Designing a small binder for a four helix bundle protein

How does a small protein grip a surface that is both oily and positively charged? The site on this target, a four helix bundle protein from Ignavibacteriota, mixes leucine, isoleucine and phenylalanine with lysine and arginine, across both helices and loops. A binder has to cover nonpolar surface while accommodating charges that prefer water or a polar partner.

The target sequence: MPLIKSFEELDIWKRGRLLCTTVYRASRRDLFVRDFALRDQLRRAVLSVPLNIAEGFGRRSKREFRRFLLIAHGSLAEVQTCLYIALDLQHFEQEEFKMLYDESEELSRMISGLVSRLEA

The starting design, a 70-residue minibinder: DYFDEIPAGLPEDKRKELYKLLKRVEEAVENGGKKEIRKRFDELIEYIRKHNISEDFEDWIELNKELALA

Modelled complex:
């Protein structure tokens, strides 16, 4: 793909979208779905990730994209914190927690790397 | 197509030159290494700046340069 014209073409957006649907499905479990405060916080944080990537890209500016990527990066830290709390409350098994956490961490590294490129 | 990203209202000679430069960027992204990609993007950006084409178009092309080199 020679030039990227829309946010749907960005790997970080595609991964953010997938992380959202995975988190929503995992947080539909019987005990977790009834933990309204944690569930809602986790869902808001994970939704913020692809939303900010898309908005930043739509600004058509290196500086603005970098700014919104930093917001998305911060939201991933919030996701990770909520995942730990959900693990502590036994809403996740260890294997599921590790899978979600590792996916969020990989996305965080991809965003951070792109932020660094957009700084230069 | 991405050639639709060329700002409207430009003189025909400038539109033709931008089209040519975009084509070379496209070829470099598809078939070249990072050095050639950088070179062709920089040539396009230099033309945009020299002829005061559009700051918005310049920013858009600079963003795409960094995505292509990432």
């Amino acid at each position: 793909m020679p030039l990227i014209k829309s946010f749907e073409e960005l790997d970080i957006w595609k991964r953010g979208r997938l992380l959202c649907t995975t988190v929503y499905r995992a947080s539909r479990r019987d005990l977790f779905v009834r933990d309204f405060a944690l569930r809602d916080q986790l869902r808001r944080a994970v939704l913020s990730v692809p939303l900010n990537i898309a908005e930043g890209f739509g600004r058509r500016s290196k500086r603005e994209f970098r700014r919104f990527l930093l917001i998305a990066h911060g939201s991933l830290a919030e996701v990770q914190t909520c995942l730990y709390i959900a693990l502590d409350l036994q809403h996740f098994e260890q294997e599921e927690f590790k899978m979600l956490y590792d996916e969020s961490e990989e996305l965080s590294r991809m965003i951070s790397g792109l932020v660094s490129r957009l700084e230069a | 197509d991405y050639f639709d990203e060329i700002p409207a209202g430009l003189p025909e000679d400038k539109r033709k030159e931008l089209y040519k430069l975009l084509k070379r960027v496209e070829e470099a992204v598809e078939n070249g290494g990072k050095k050639e990609i950088r070179k062709r993007f920089d040539e396009l950006i230099e033309y945009i700046r020299k002829h005061n084409i559009s700051e918005d178009f310049e920013d858009w092309i600079e963003l795409n340069k960094e995505l292509a080199l990432a």

All structures and binding effects described here are computed, not measured. Each candidate carries substitutions in the binder and is compared with the working design, the best one so far.

1. What does E26D do in the binder's second helix? The modelled interaction stays about the same. Glu26 has no steady partner, while the shorter Asp26 rests against target Pro2. Elsewhere, contacts form with target Lys62 and others fade around target Leu3 and Lys5, with no net benefit.

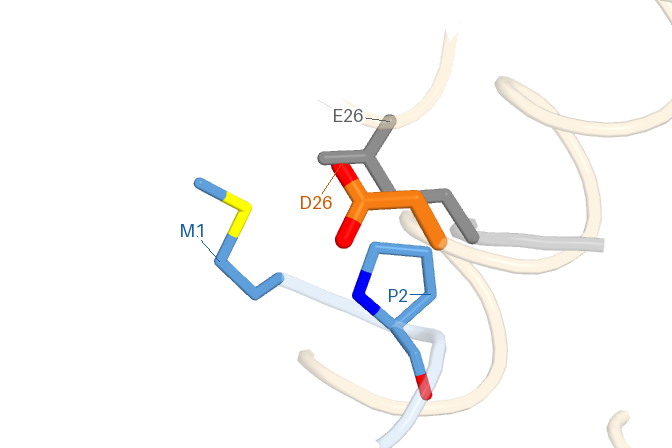
E26D near target Met1 and Pro2, with the old side chain gray, the new one orange and target residues blue. The close-ups each come from a single predicted structure, whose polar contacts are dashed; the description keeps to bonds found in a majority of the models.

2. How do E5M, F41M and D56T fare together? They leave the modelled interaction essentially unchanged. Binder position 5 trades a salt bridge with target Arg60 for packing on target Leu3 and Lys5. Met41 keeps the phenylalanine's contact with Leu3, and Thr56, like the aspartate, only grazes Arg60. New packing may offset the lost charge pair.

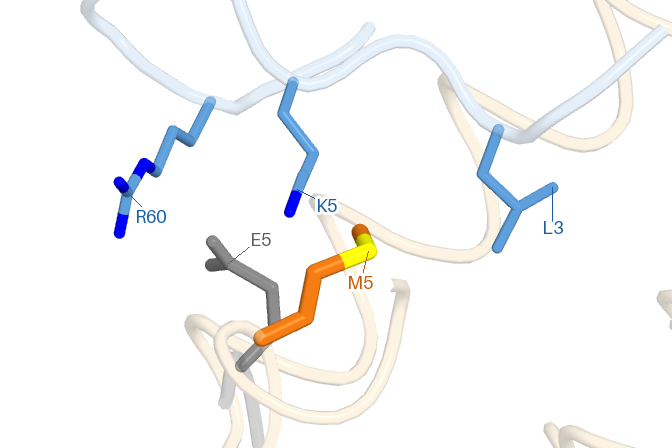
E5M with target Leu3, Lys5 and Arg60.

3. What follows from W60F, in the binder's fourth helix? The modelled interaction holds roughly level. Binder Trp60 lies against target Ile4, Lys5, Phe57 and Arg60, whereas phenylalanine keeps only Arg60. The tryptophan's wider reach is apparently dispensable here.

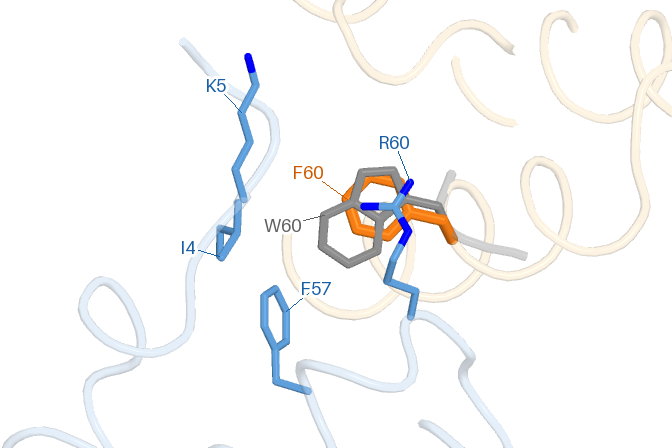
W60F with target Ile4, Lys5, Phe57 and Arg60.

4. What about E5Q, in the first helix? The modelled interaction gets weaker. Glutamine still touches target Arg60 but cannot form the glutamate's salt bridge, and binder Asp1, Tyr2 and Trp60 lose hold of target Lys5. Giving up the charge may be costly without the alternative packing that methionine found.

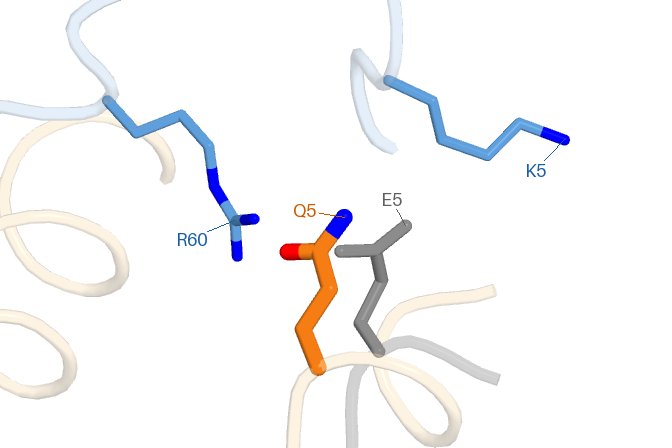
E5Q with target Lys5 and Arg60.

5. Where does W60Y lead? To a weaker modelled interaction. Tyrosine stays against target Arg60 and hydrogen-bonds to the backbone of target Ile4, but loses the tryptophan's packing on Ile4, Lys5 and Phe57. Phenylalanine loses that packing without harm, so the hydroxyl is the suspect: its hydrogen bond may not repay the cost of leaving water.

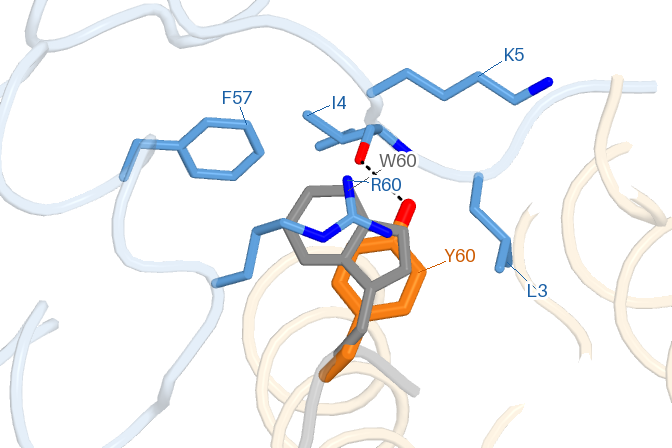
W60Y with target Leu3, Ile4, Lys5, Phe57 and Arg60.

6. What is the combined effect of D1N, F41A and A70L? The modelled interaction weakens. Asn1 retains the backbone hydrogen bond to target Lys5, and Leu70 packs on target Leu114 and Arg117, where alanine hardly reached. Ala41, however, gives up the phenylalanine's contact with target Leu3. That gap is a plausible cause, though the substitutions cannot be judged separately.

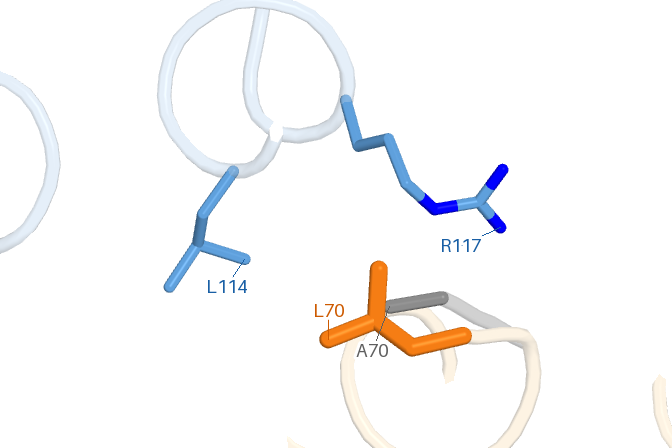
A70L with target Leu114 and Arg117.

7. How does the fourth helix respond to E66D? The modelled interaction becomes weaker. Binder Glu66 makes a salt bridge and a backbone hydrogen bond with target Arg117, and packs on target Leu118. With aspartate, the binder cannot be placed reliably. The charge is the same, so lost reach and packing surface may be responsible.

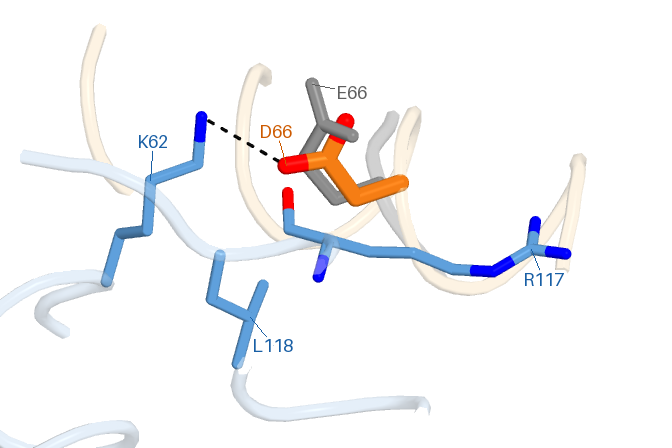
E66D with target Lys62, Arg117 and Leu118.

8. What comes of E62F? A much weaker modelled interaction. Binder Glu62 only brushes target Lys62, and the phenylalanine version has no trustworthy bound arrangement. Losing a negative charge beside a lysine could matter, but so faint a contact does not explain the size of the effect.

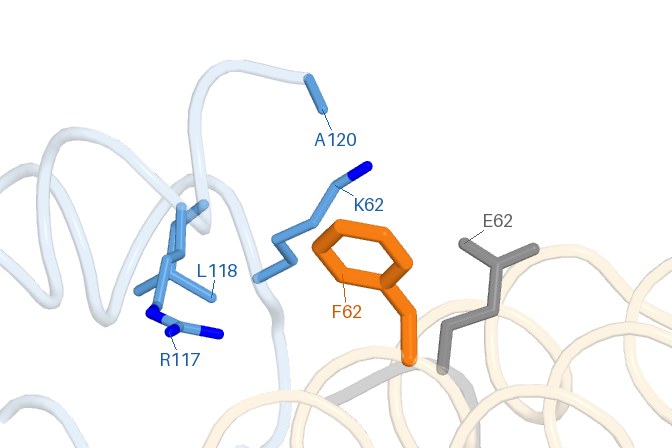
E62F with target Lys62, Arg117, Leu118 and Ala120.

9. What happens with D59S, L63Y and L67V together? The modelled interaction gets weaker, and the binder's position becomes uncertain. Binder Asp59 only skims target Arg60 and Ser61, but Leu63 sits on target Phe57, Lys62 and Phe65, and Leu67 on target Ile4, Leu10 and Leu114. Enlarging one leucine and shrinking the other could spoil this largely nonpolar fit.

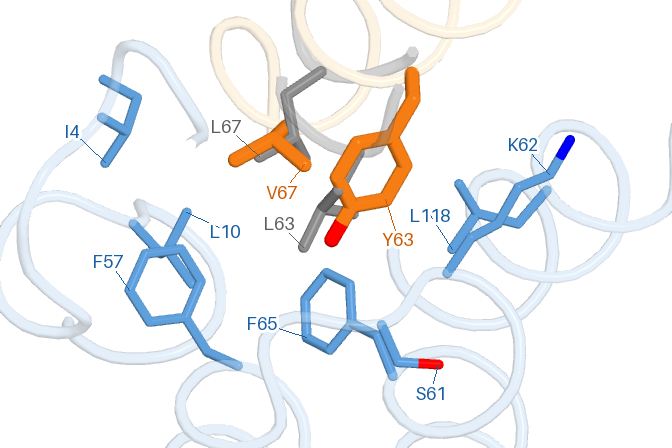
L67V and L63Y with target Ile4, Leu10, Phe57, Lys62 and Phe65.

10. What does E66F bring? The modelled interaction gets stronger. The glutamate's salt bridge and hydrogen bond to target Arg117 disappear, but the ring packs on target Lys62, Leu114, Arg117 and Leu118. Binder Leu63 adds contact with target Arg60 and Ser61, while binder Leu67 leaves Leu114. Lysine and arginine have long hydrocarbon stems, and covering these along with the leucines seems worth more than the charge pair. E66F enters the working design.

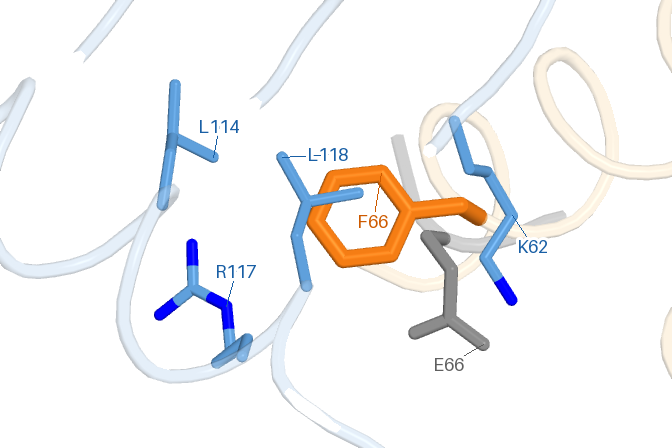
E66F with target Lys62, Leu114, Arg117 and Leu118.

11. How does W60K compare? The modelled interaction is far weaker, with no dependable placement. In the working design, binder Trp60 packs on target Lys5, Phe57 and Arg60, and shares a backbone hydrogen bond with Arg60. Lysine removes the ring and brings a positive charge near two others, which probably repel it.

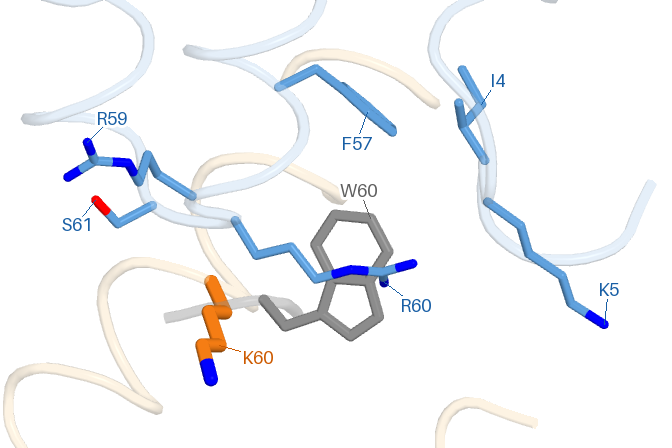
W60K with target Ile4, Lys5, Phe57, Arg59 and Arg60.

12. What difference does F66Y make? The modelled interaction weakens sharply, and how the binder sits is no longer clear. Tyrosine adds only a hydroxyl to the ring that lies among target Lys62, Leu114, Arg117 and Leu118. Since polar glutamate also occupies this position in a viable model, the likely difficulty is specific: no room or partner at the ring's tip.

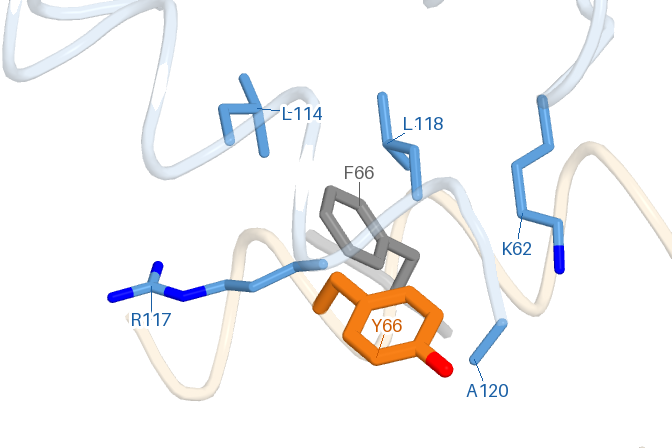
F66Y with target Lys62, Leu114, Arg117 and Leu118.

13. And A70Q, at the binder's last residue? It strengthens the modelled interaction. Alanine scarcely meets target Leu114 and Arg117, while glutamine packs on both and hydrogen-bonds to Arg117. Its carbon stem and polar tip appear to suit this mixed surface. The leucine in candidate 6 packs similarly without that bond, though its companion substitutions cloud the comparison. The working design takes on A70Q.

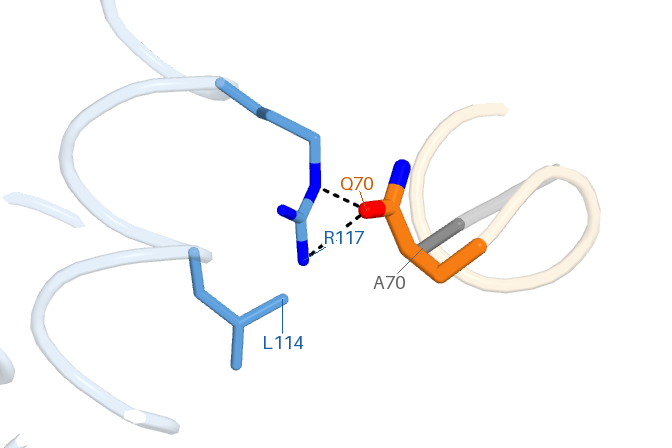
A70Q with target Leu114 and Arg117.

14. What results from E30K, F66L and L67M? The modelled interaction becomes much weaker, and no convincing complex emerges. Binder Glu30 only grazes target Met1, whereas Phe66 covers the patch around target Leu114 and Leu118, and Leu67 meets target Ile4, Leu10 and Phe57. Reshaping these neighbouring side chains may disrupt the packing even though both remain nonpolar, but no single substitution can be blamed.

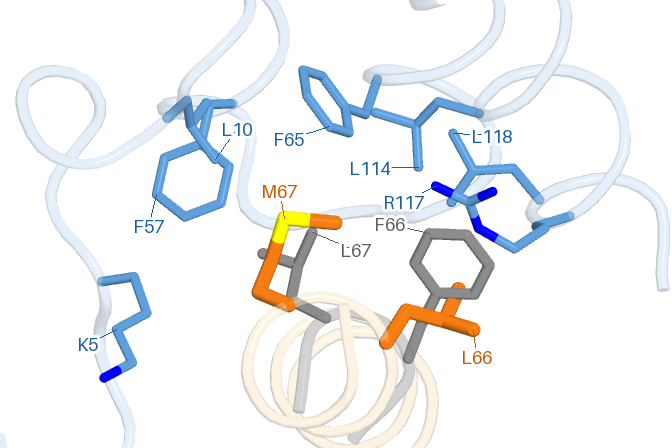
L67M and F66L with target Leu10, Phe57, Phe65, Leu114 and Leu118.

15. What does V25I do in the second helix? The modelled interaction hardly changes. Binder Val25 packs on target Leu3, while the larger isoleucine merely brushes target Pro2. Binder Glu26 picks up Pro2 and Trp60 regains target Ile4, as Val29 loses target Met1. The contacts seem to be reshuffled without gain.

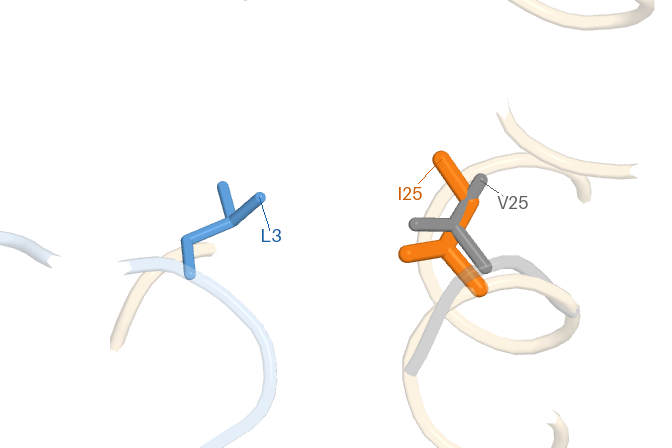
V25I with target Leu3.

16. How do E62M, F66L and L67R work out? They make the modelled interaction far weaker and leave the binding arrangement unresolved. Met62 removes a charge at the fringe of target Lys62, Leu66 removes the ring from the Leu114 patch, and Arg67 puts a charge where leucine met target Ile4, Leu10 and Phe57. Burying arginine there is probably costly, although all three may contribute.

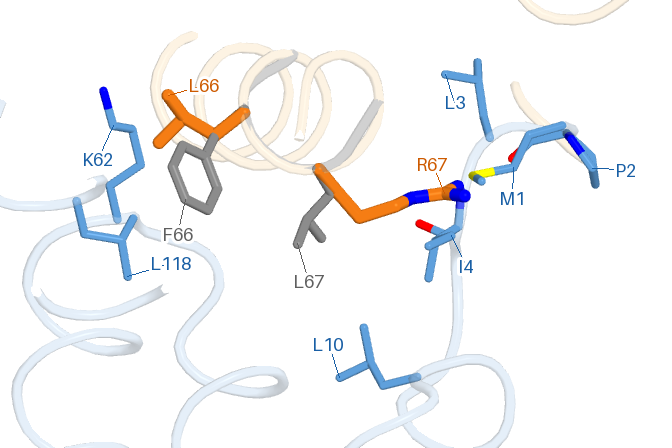
L67R and F66L, with the variant laid onto the earlier design's pose, near target Leu3, Ile4, Leu10, Lys62 and Leu118.

17. What does F41M do alone? The modelled interaction remains about as strong. From the binder's third helix, methionine packs on target Leu3 just as phenylalanine does. This suggests that a sizeable nonpolar side chain suffices, aromatic or not.

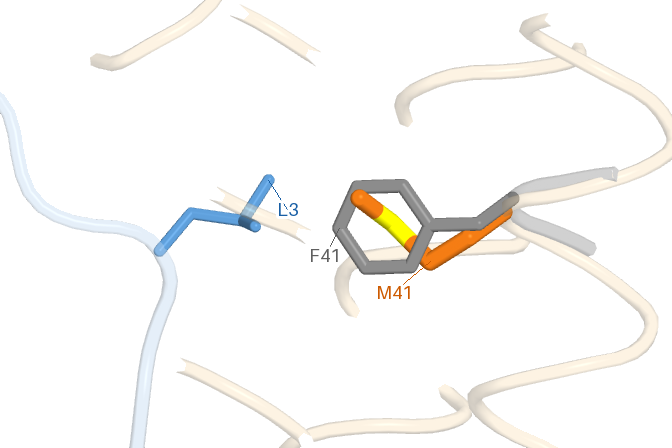
F41M with target Leu3.

18. What is the effect of L63E? The modelled interaction gets much weaker, and the binder finds no well-defined seat. Binder Leu63 nestles against target Phe57, Arg60, Ser61, Lys62 and Phe65. Despite the positive charges nearby, glutamate would face two phenylalanine rings, probably shedding water without adequate compensation.

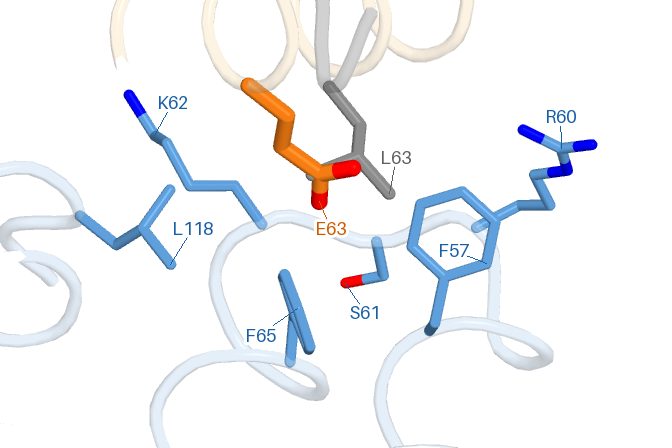
L63E with target Phe57, Arg60, Ser61, Lys62 and Phe65.

19. What do P7V, D56E and N64I do together? The modelled interaction grows stronger. Binder position 7 has no steady target contact before or after. Glu56 reaches target Arg60, packing on it and forming a salt bridge that the shorter aspartate lacks. Ile64 gives up the asparagine's hydrogen bond to the backbone of target Ile4, keeps target Leu3 and adds target Phe57. Binder Asp1 also switches to a salt bridge with target Lys5. The new charge pairs and nonpolar packing could each help, so the credit stays with the set, and all three substitutions are kept.

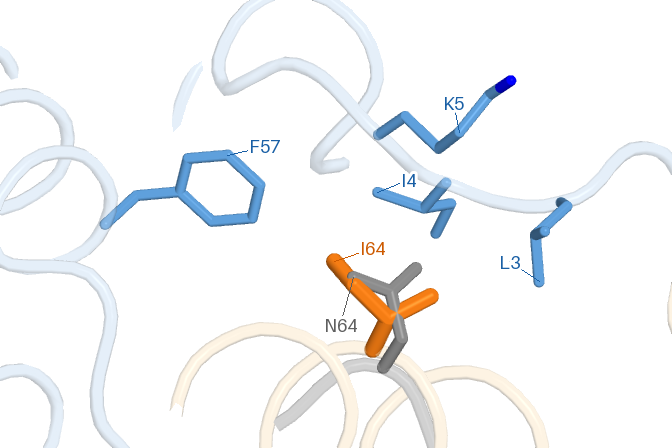
N64I with target Leu3, Ile4, Lys5 and Phe57.

Candidate 19 is the best design overall, carrying P7V, D56E, N64I, E66F and A70Q. Its modelled interaction is much stronger than that of the starting design, and its interface is predicted with confidence.

The final sequence: DYFDEIVAGLPEDKRKELYKLLKRVEEAVENGGKKEIRKRFDELIEYIRKHNISEEFEDWIELIKFLALQ

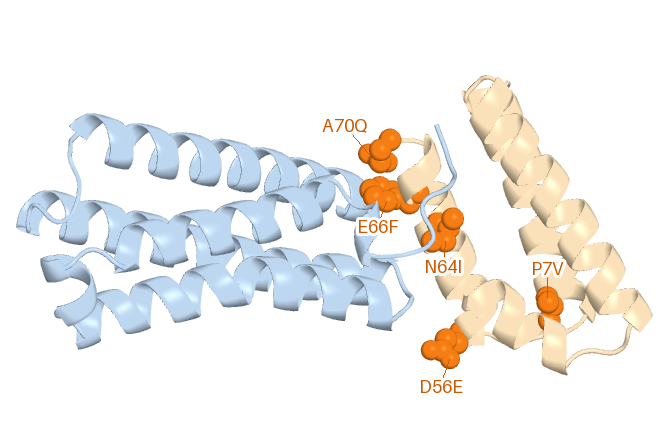
The whole final complex, with the target pale blue, the binder pale orange and side chains that differ from the start as orange spheres.

What does this target want from a binder? The predictions favor a nonpolar face on the fourth helix: leucine at 63 against target Phe57 and Phe65, leucine at 67 against target Leu10 and Phe57, and phenylalanine at 66 over target Leu114, Leu118 and the stems of Lys62 and Arg117. Isoleucine at 64 fits this pattern, though it and position 67 are tested only in combinations. Binder position 60 suits tryptophan or phenylalanine, and position 41 suits phenylalanine or methionine against target Leu3.

Around that core, the predictions favor polar side chains long enough to reach a partner: glutamine at 70 for target Arg117, and glutamate at 5 and perhaps 56 near target Arg60. They disfavor tyrosine at binder positions 60 and 66, lysine at 60, glutamate at 63, aspartate at 66 and phenylalanine in place of Glu62. A positive target residue nearby is not reason enough to choose an acid, because the binder side chain must also suit the nonpolar surface it covers.